# Minibinder variants against a Tybeckvirinae mRNA interferase

The starting design was a 66-residue minibinder with an N-terminal loop followed by two helices, which were joined by a short connecting loop. The models could not place it reliably on its target, an mRNA interferase from Tybeckvirinae. All structures and outcomes here were computed rather than measured, so every effect on binding is a prediction.

Target sequence: MLVNNERIERGNVYYADLGERQNSRDAVQRGRRPVLVVSNNLANKYSPAITIVPLTTRNKHHLPTHVEFELPNHGEMVSNTALCEQVRTINVDQLYFKIGVLDDDIMKEVNKCLGVALSL

Starting binder sequence: MAWRSGWAPKTPEEGLKLMLAARRNFLKIKKNMSKEDREYGDKLMKGQAEFYLAALKEYRKEKAAQ

Structure prediction before any mutation:
Amino acid sequence: MLVNNERIERGNVYYADLGERQNSRDAVQRGRRPVLVVSNNLANKYSPAITIVPLTTRNKHHLPTHVEFELPNHGEMVSNTALCEQVRTINVDQLYFKIGVLDDDIMKEVNKCLGVALSL
Amino acid sequence: MAWRSGWAPKTPEEGLKLMLAARRNFLKIKKNMSKEDREYGDKLMKGQAEFYLAALKEYRKEKAAQ
């Protein structure tokens, strides 16, 4: 599948629409935010169903399923957390634009934390 | 000394290329976005450009001193 005539690949970070919060007890990440593509590249090429992990800069409570890393923002490094326990499938139409490609060392930690989240 | 940013590129030059490609794609779709989404994308692209240009300046300075 393509977004803006560019192939979707594992490790890409996109600005995406995760839908609106349904109520105050909706504990999953919602709204428009950065997401990390974690589906394999064969699936990404041929399927409109893309599997993602949301990113947040507002993580106050560390879990074993969280990958913490720093990314640049306006000349400084800002903490980000990949919430691997919130892995989900979205439609490719929910991906708006590519922000970047995550470092492969961080993706190795994402692989581990997905395994923790899913008991693999 | 390896340069690192959290993004995949291992040099500021590679990082700038990817950032410019991301900016080109953002500009193609910007007209179809809400005001909030356009403002988010504009701010993001400006911040990334500032980061990579500063990193490139330091990288070239260090290389020239070898």
């Amino acid at each position: 599948m393509l977004v803006n005539n560019e192939r979707i690949e594992r490790g890409n970070v996109y600005y995406a629409d995760l839908g609106e919060r349904q109520n105050s007890r909706d504990a999953v990440q919602r709204g428009r935010r950065p997401v990390l593509v974690v589906s394999n590249n064969l699936a990404n090429k041929y399927s409109p169903a893309i599997t993602i992990v949301p990113l947040t800069t507002r993580n106050k409570h560390h879990l074993p399923t969280h990958v913490e890393f720093e990314l640049p923002n306006h000349g400084e490094m800002v903490s980000n957390t990949a919430l691997c326990e919130q892995v989900r499938t979205i439609n490719v139409d929910q991906l708006y634009f590519k922000i970047g490609v995550l470092d492969d060392d961080i993706m190795k930690e994402v692989n581990k934390c997905l395994g923790v989240a899913l008991s693999l | 000394m390896a340069w690192r940013s959290g993004w995949a590129p291992k040099t500021p030059e590679e990082g700038l290329k990817l950032m410019l490609a991301a900016r080109r794609n953002f500009l193609k779709i910007k007209k179809n976005m809400s005001k909030e989404d356009r403002e988010y994308g504009d701010k993001l692209m400006k911040g990334q450009a500032e980061f990579y240009l500063a990193a490139l300046k330091e990288y070239r300075k260090e290389k020239a001193a070898q």

Each candidate was made by mutating the template, meaning the best design up to that point, and was compared with it. All mutations were in the binder.

## The binder's N-terminal loop

A8G was computed to weaken binding to the target. It removed a methyl group from the N-terminal loop and gave the backbone more freedom, which may have made the loop more costly to order. Neither version had a dependable position on the target, so no lost contact could be identified. The starting design remained the template.

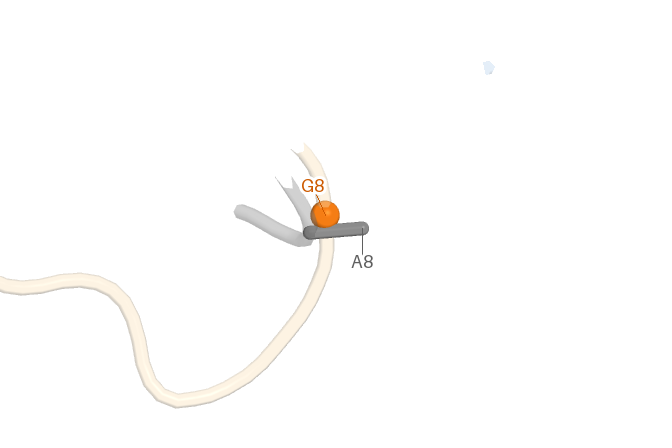
A8G is shown with the old binder laid onto the new pose, the old side chain in gray and the new in orange; target residues, blue in other close-ups, are too distant to be drawn. In every panel, a dashed line is a polar contact in that particular model; some don't hold up in repeat predictions, and the text doesn't count them.

With G6I, the binder was predicted to rank below the template, and the mutation was dropped. Isoleucine put a branched, hydrophobic side chain on a loop position that had none. Glycine can adopt backbone angles that isoleucine tolerates poorly, so loop strain was one possible cause, although the placement was too uncertain to show it.

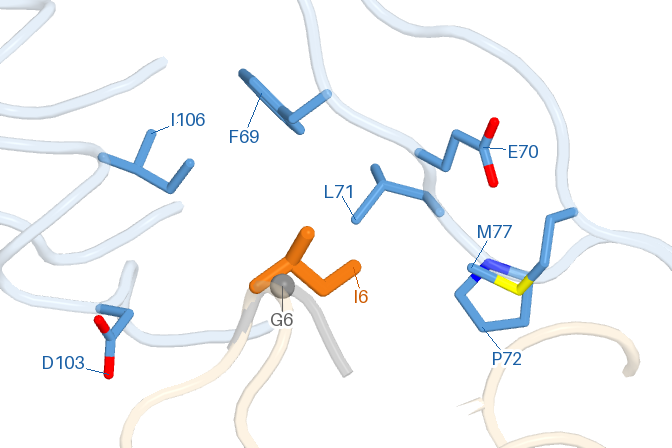
G6I is shown with target residues F69 to P72, M77, D103 and I106.

## The binder's helices and nearby loop positions

For I29L together with L44W, predicted binding was about the same. The first mutation rearranged a hydrophobic side chain in the first helix, and the second put a large aromatic ring in the second helix. The binder still lacked a well-defined position, and the two effects could not be separated. Neither mutation was carried forward.

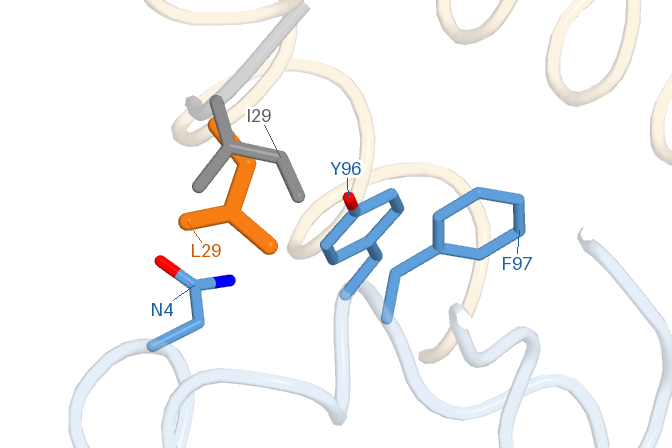
I29L is shown with target residues N4, Y96 and F97.

Weaker binding was computed for D37W with G47K, both in the second helix. A small acid became a bulky aromatic residue and a glycine became a long, basic one, so both changes made the binder more positive. There were no trustworthy contacts to tell whether bulk or charge mattered, and the template stayed as it was.

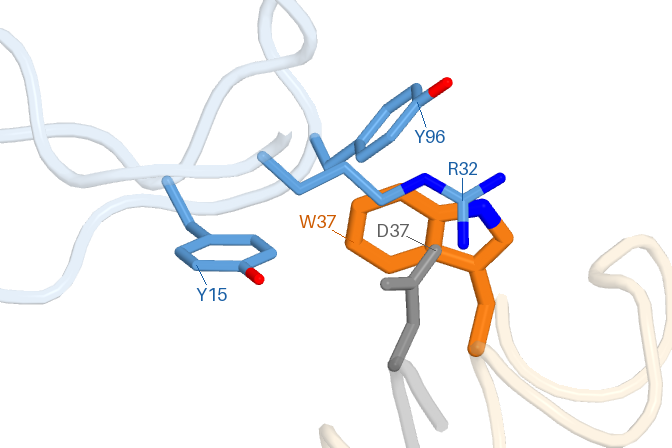
D37W is shown with target residues Y15, R32 and Y96.

With G6S and I29Q, the binder was expected to fall below the template. Serine added a small polar side chain to the N-terminal loop, while glutamine replaced a hydrophobic residue in the first helix with an amide. The complex remained poorly defined, and this pair alone could not show which mutation was responsible. Both were set aside.

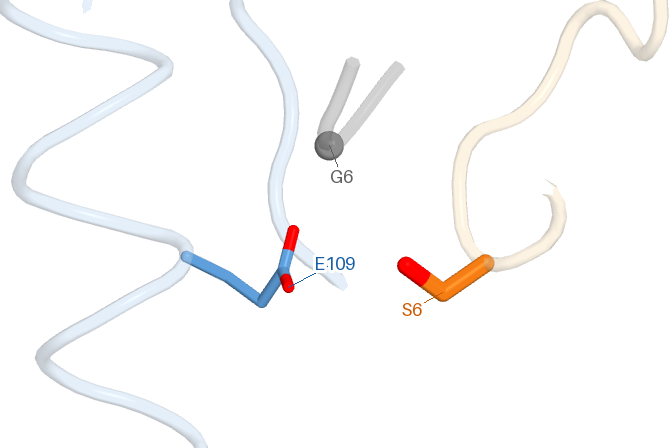
G6S is shown with target residue E109, with the old binder laid onto the new pose.

In the case of Y40H with G47L, modeled binding suffered and the pair was dropped. Histidine offered a smaller, more polar ring than tyrosine, and leucine added bulk further along the second helix. Both candidates that replaced the binder's G47 fared worse, but each carried another mutation, so they did not establish a need for glycine there.

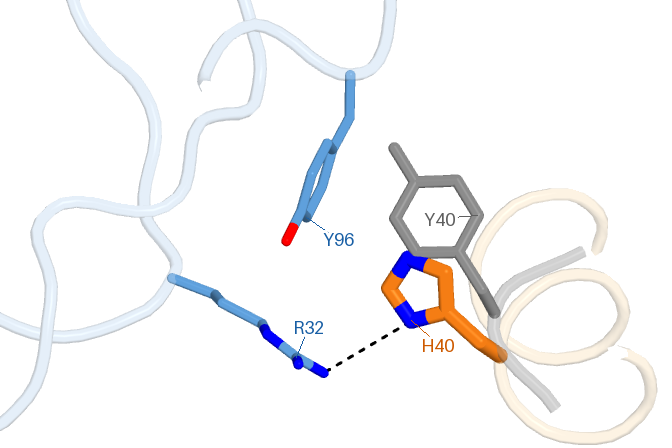
Y40H is shown with target residues R32 and Y96, with the old binder superimposed on the new pose.

S5F with K10D gave weaker computed binding. The pair added an aromatic ring to the N-terminal loop and reversed a charge a few residues later. Such a reversal could be costly near acidic residues on the target, but the binder's position was too doubtful to identify a repulsion. The template was unchanged.

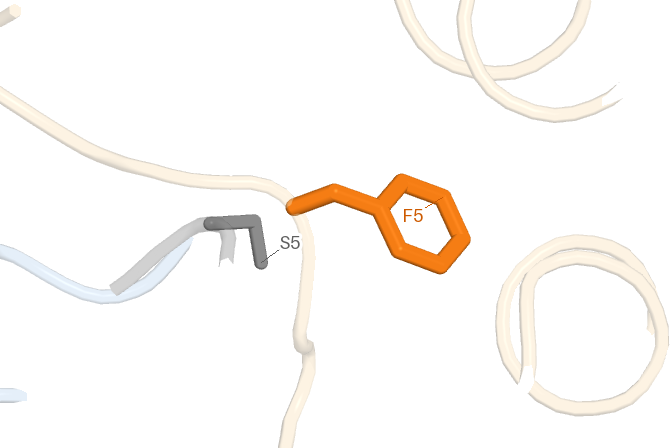
S5F is shown with the old binder laid onto the new pose and no target residue near enough to draw.

With F26H, the binder was predicted to rank lower than the template. Histidine preserved a flat ring at this position in the first helix, but a smaller and more polar one. Because the mutation was made alone, it suggested that the hydrophobic phenylalanine was useful, whether for the fold or for the interface. F26 was retained.

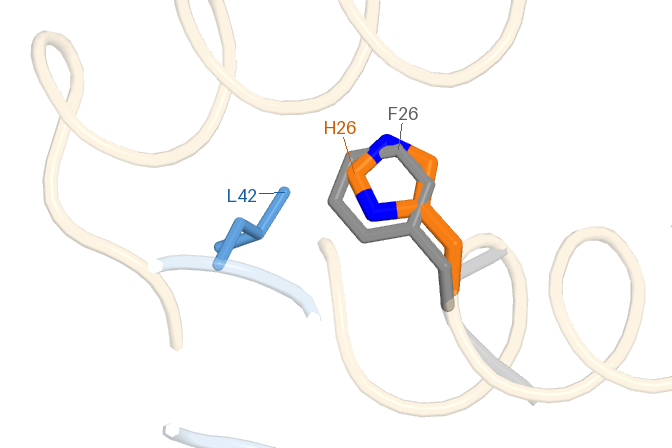
F26H is shown with target residue L42, with the old binder overlaid on the new pose.

## Side-chain size along the N-terminal loop

As for G6Y, predicted binding declined, and the mutation was discarded. Tyrosine differs greatly from isoleucine in shape, yet both were unfavorable as single replacements for the binder's G6. This pointed toward a need for the small size or backbone freedom of glycine, though no reliable contacts were available to confirm it.

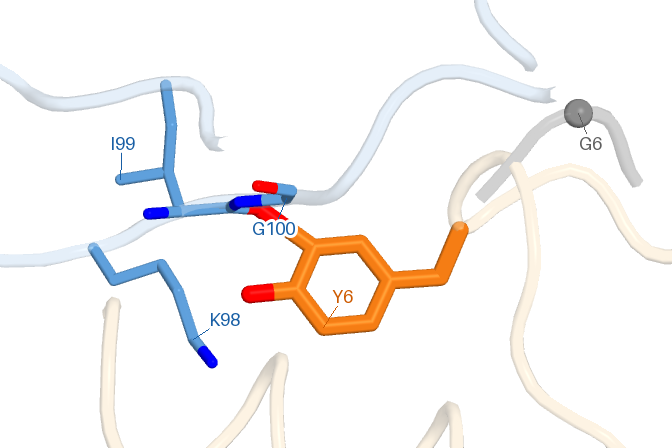
G6Y is shown with target residues K98, I99 and G100, with the old binder laid onto the new pose.

S5F on its own was computed to bind more weakly than the template. The phenylalanine was therefore unfavorable even without K10D, and the earlier pair could not be read as evidence against the charge reversal alone. A small polar residue may have suited this loop position better, and the binder kept S5.

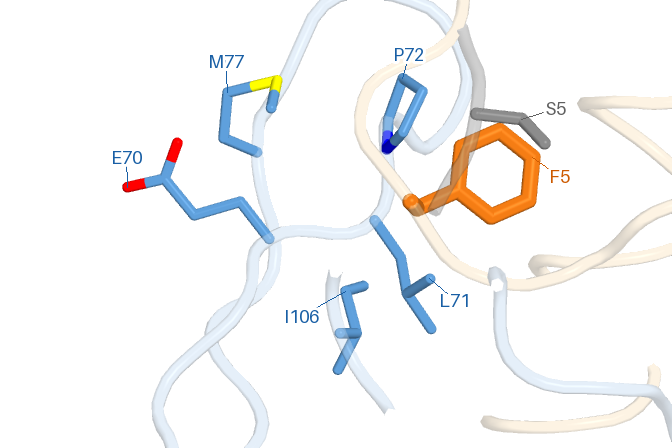
S5F is shown with target residues E70, L71, P72, M77 and I106.

With W7L and S34E, the predictions put the binder behind the template. Leucine reduced the broad packing surface of a tryptophan in the N-terminal loop, and glutamate added a negative charge to the connecting loop. Loss of the ring was a plausible cost, but the unsettled complex gave no way to divide the effect. Neither mutation was kept.

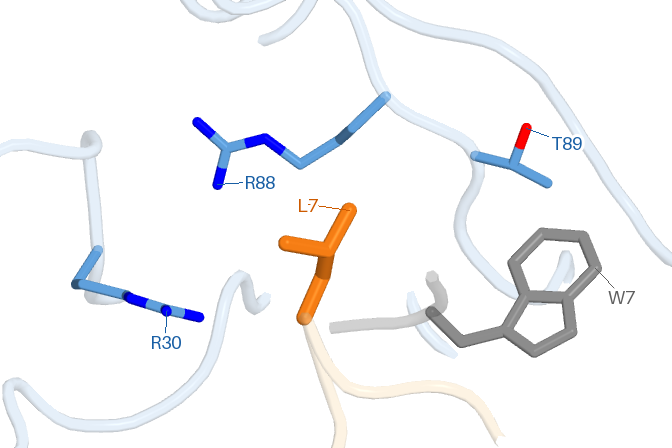
W7L is shown with target residues R30, R88 and T89, with the old binder superimposed on the new pose.

For A8L, modeled binding suffered, leaving the template unchanged. The binder's A8 had now been made both smaller and larger, with a worse result each time. Alanine may have offered a useful compromise, restraining the backbone more than glycine while needing less room than leucine. The models again gave no firm contacts.

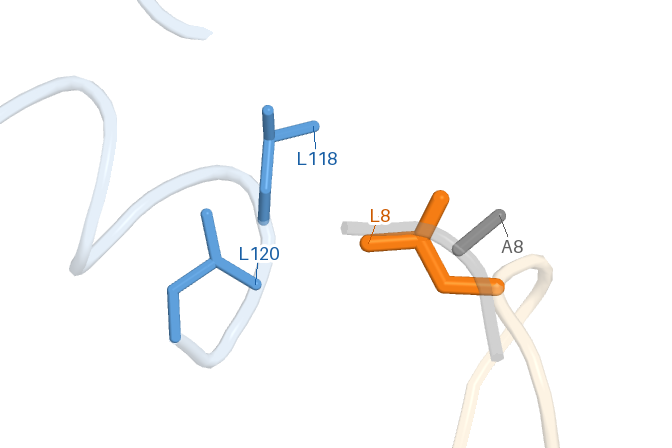
A8L is shown with target residues L118 and L120, with the old binder overlaid on the new pose.

Weaker binding was computed for G6R with F51D, and the pair was not adopted. It put a long, positive side chain in the N-terminal loop and exchanged an aromatic residue in the second helix for an acid. The result matched those of the other G6 replacements, so it said little about the aspartate itself, especially with the placement still uncertain.

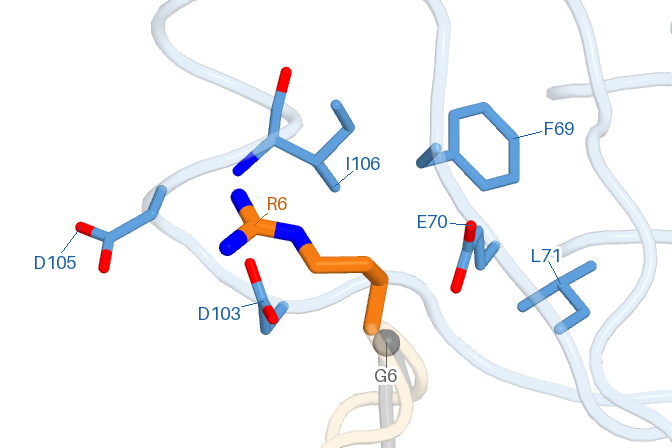
G6R is shown with target residues F69, E70, L71, D103, D105 and I106.

## The first helix and the connecting loop

With A22S and I29H, the binder was expected to rank beneath the template. Both mutations made the first helix more polar, and serine generally favors a helix less than alanine does. Reduced helix stability or lost hydrophobic surface could have contributed, but there was no dependable interface to explain the result. Both were dropped.

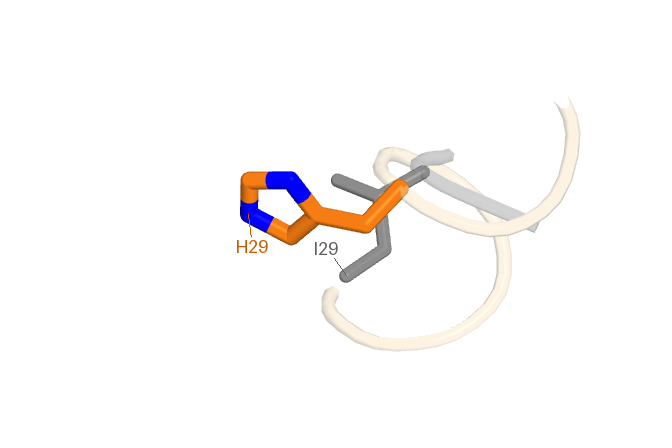
I29H is shown with the old binder laid onto the new pose and no target residue within drawing distance.

In the case of M33N with D37K, predicted binding worsened. A hydrophobic residue in the connecting loop became a short amide, and a negative charge early in the second helix became positive. This was the second unfavorable pair to remove the binder's D37, although neither isolated that change. The starting design was still the template.

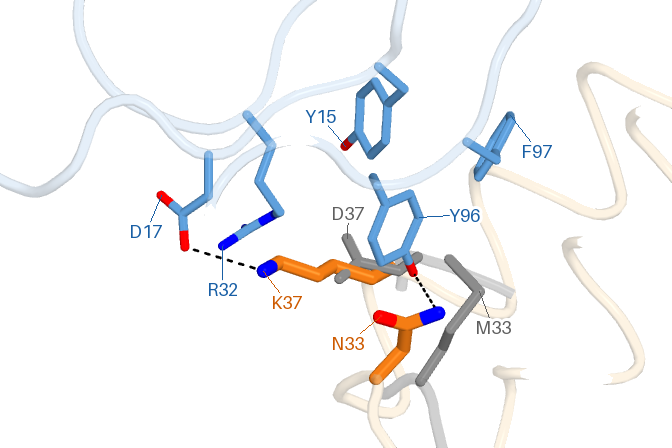
D37K and M33N are shown with target residues Y15, D17, R32, Y96 and F97.

M33L was computed to give much tighter binding to the target. The binder now took a well-defined position, with L33 in the connecting loop resting against the target's Y96 and F97, two neighboring aromatic residues on a strand.

Leucine is about the size of methionine, but it is branched and less flexible. It may have presented a firmer hydrophobic surface to those rings and lost less freedom on contact. Since M33 had no reliable contacts for comparison, that explanation remained an inference, but the large gain belonged to this single mutation. The M33L candidate became the template.

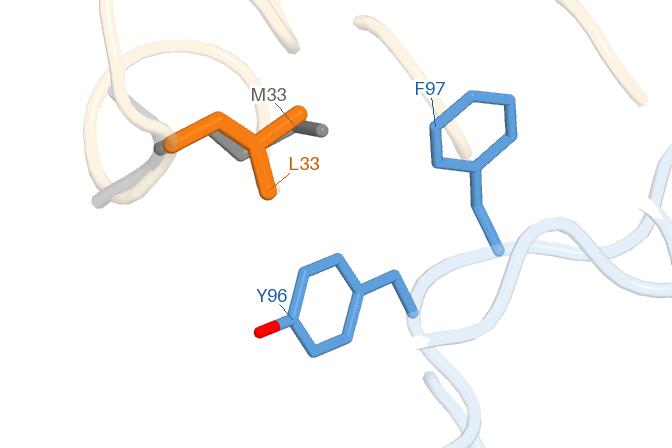
M33L is shown with target residues Y96 and F97.

## The first helix against target N4 and the Y96 to V101 strand

With I29Q, the binder was predicted to rank alongside the template. Its I29 had packed against the target's N4 and F97, whereas the glutamine only grazed N4 and Y96. Giving up that packing made little difference, which suggested that position 29 contributed only modestly to this interface. The mutation was not carried forward, and the template kept isoleucine.

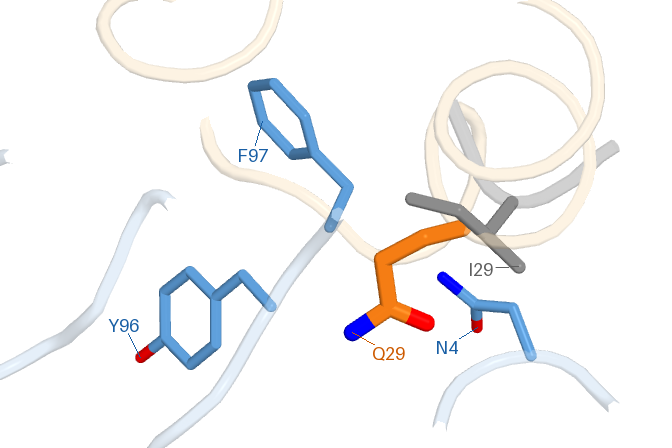
I29Q is shown with target residues N4, Y96 and F97.

For A22N, predicted binding improved greatly. The binder's A22 had made only glancing contact with the target's K98 and I99. The longer asparagine packed against K98 and formed a hydrogen bond to the backbone of I99. An amide suits an accessible stretch of strand because it can donate or accept hydrogen bonds where the backbone has a free polar group.

Contacts also appeared elsewhere: the binder's L18 packed against the target's V101, and the binder's Q48 formed its own hydrogen bond to the backbone of target I99. The benefit may thus have come from both helices settling against the strand, as well as from the asparagine's own contacts. A22N joined M33L in the template.

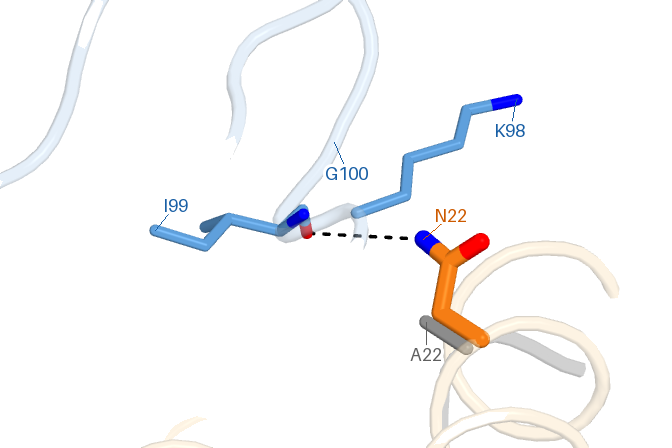
A22N is shown with target residues K98, I99 and G100.

## The second helix against target F97 and P72 to G75

Tighter binding was computed for M45F with F51D. At binder position 45, phenylalanine packed against the target's F97, as methionine had, now placing one aromatic side chain against another. At position 51, aspartate preserved the contact that phenylalanine had made with the target's P72, added packing against H74 and formed hydrogen bonds to the backbone of H74 and G75. A short carboxylate is well suited to accepting such bonds from the backbone amides of a loop.

The contacts of the binder's N-terminal loop shifted too. Its R4 gained a salt bridge with the target's D105, and its S5 came against the target's P72, while W7 lost contact with that proline. Neither mutation was tested alone, so the gain could be credited only to the pair. F51D had also appeared in an unfavorable candidate, but with G6R and on a different template. Both M45F and F51D were kept.

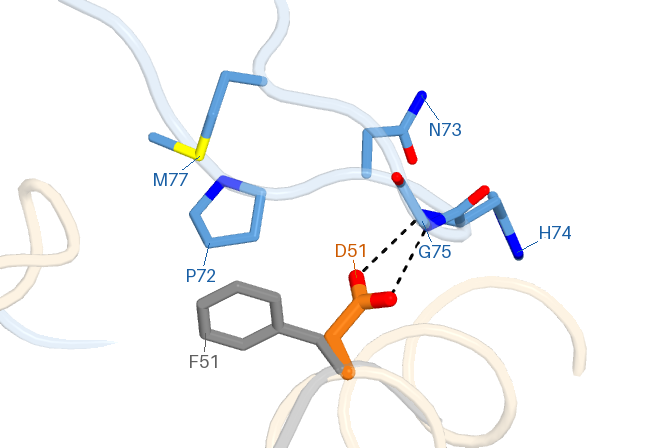
F51D is shown with target residues P72, N73, H74, G75 and M77.

## The interface as a whole

The best design of the series carried A22N, M33L, M45F and F51D. It ranked far above the starting design in predicted binding, and its interface was modeled with confidence.

Final binder sequence: MAWRSGWAPKTPEEGLKLMLANRRNFLKIKKNLSKEDREYGDKLFKGQAEDYLAALKEYRKEKAAQ

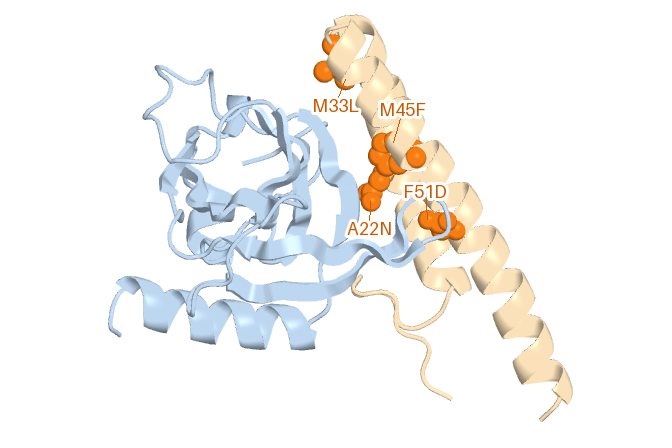
The whole final complex is shown with the target in pale blue, the binder in pale orange and the side chains that differ from the start as orange spheres.

The predictions favored a binder that covered the target's Y96 to V101 strand with hydrophobic side chains and offered polar groups to its backbone. The target's F97 was the center of a hydrophobic cluster formed with the binder's F26, L33 and F45. Leucine at 33 and asparagine at 22 had the clearest support, each giving a large predicted gain as a single mutation. In the final model, N22 still lay against the target's K98, but its hydrogen bond to I99 was no longer seen, while that of Q48 persisted. The binder's L44 and L18 covered the target's I99 and V101, respectively.

The binder's N-terminal loop extended this surface. Its W7 lay against the target's V13, L71 and I99 to L102, and its G6 and A8 made backbone-to-backbone hydrogen bonds with the target's D103 and V101, respectively. Such a close approach offered a possible reason for the preference for glycine and alanine, although those positions were varied only before the binder had a defined placement.

Charged and polar contacts surrounded the core. The binder's R4 and K10 paired with the target's D105 and D103, and its N25 bonded to the target's E6. The binder's E36 and D37 formed salt bridges with the target's R32, while D37 and Y40 also met the target's Y15. Further along the second helix, D51 engaged the backbone of the target's H74 and G75. These roles rested on the modeled structure, as no single mutation tested them.

Overall, the predictions favored leucine at binder position 33, asparagine at 22, phenylalanine at 26, and phenylalanine at 45 together with aspartate at 51. They were also consistent with keeping a large aromatic residue at 7, an acid at 37 and basic residues at 4 and 10, while position 29 allowed some latitude. They argued against bulky side chains at 5, 6 and 8, glycine at 8, and a polar ring such as histidine at 26.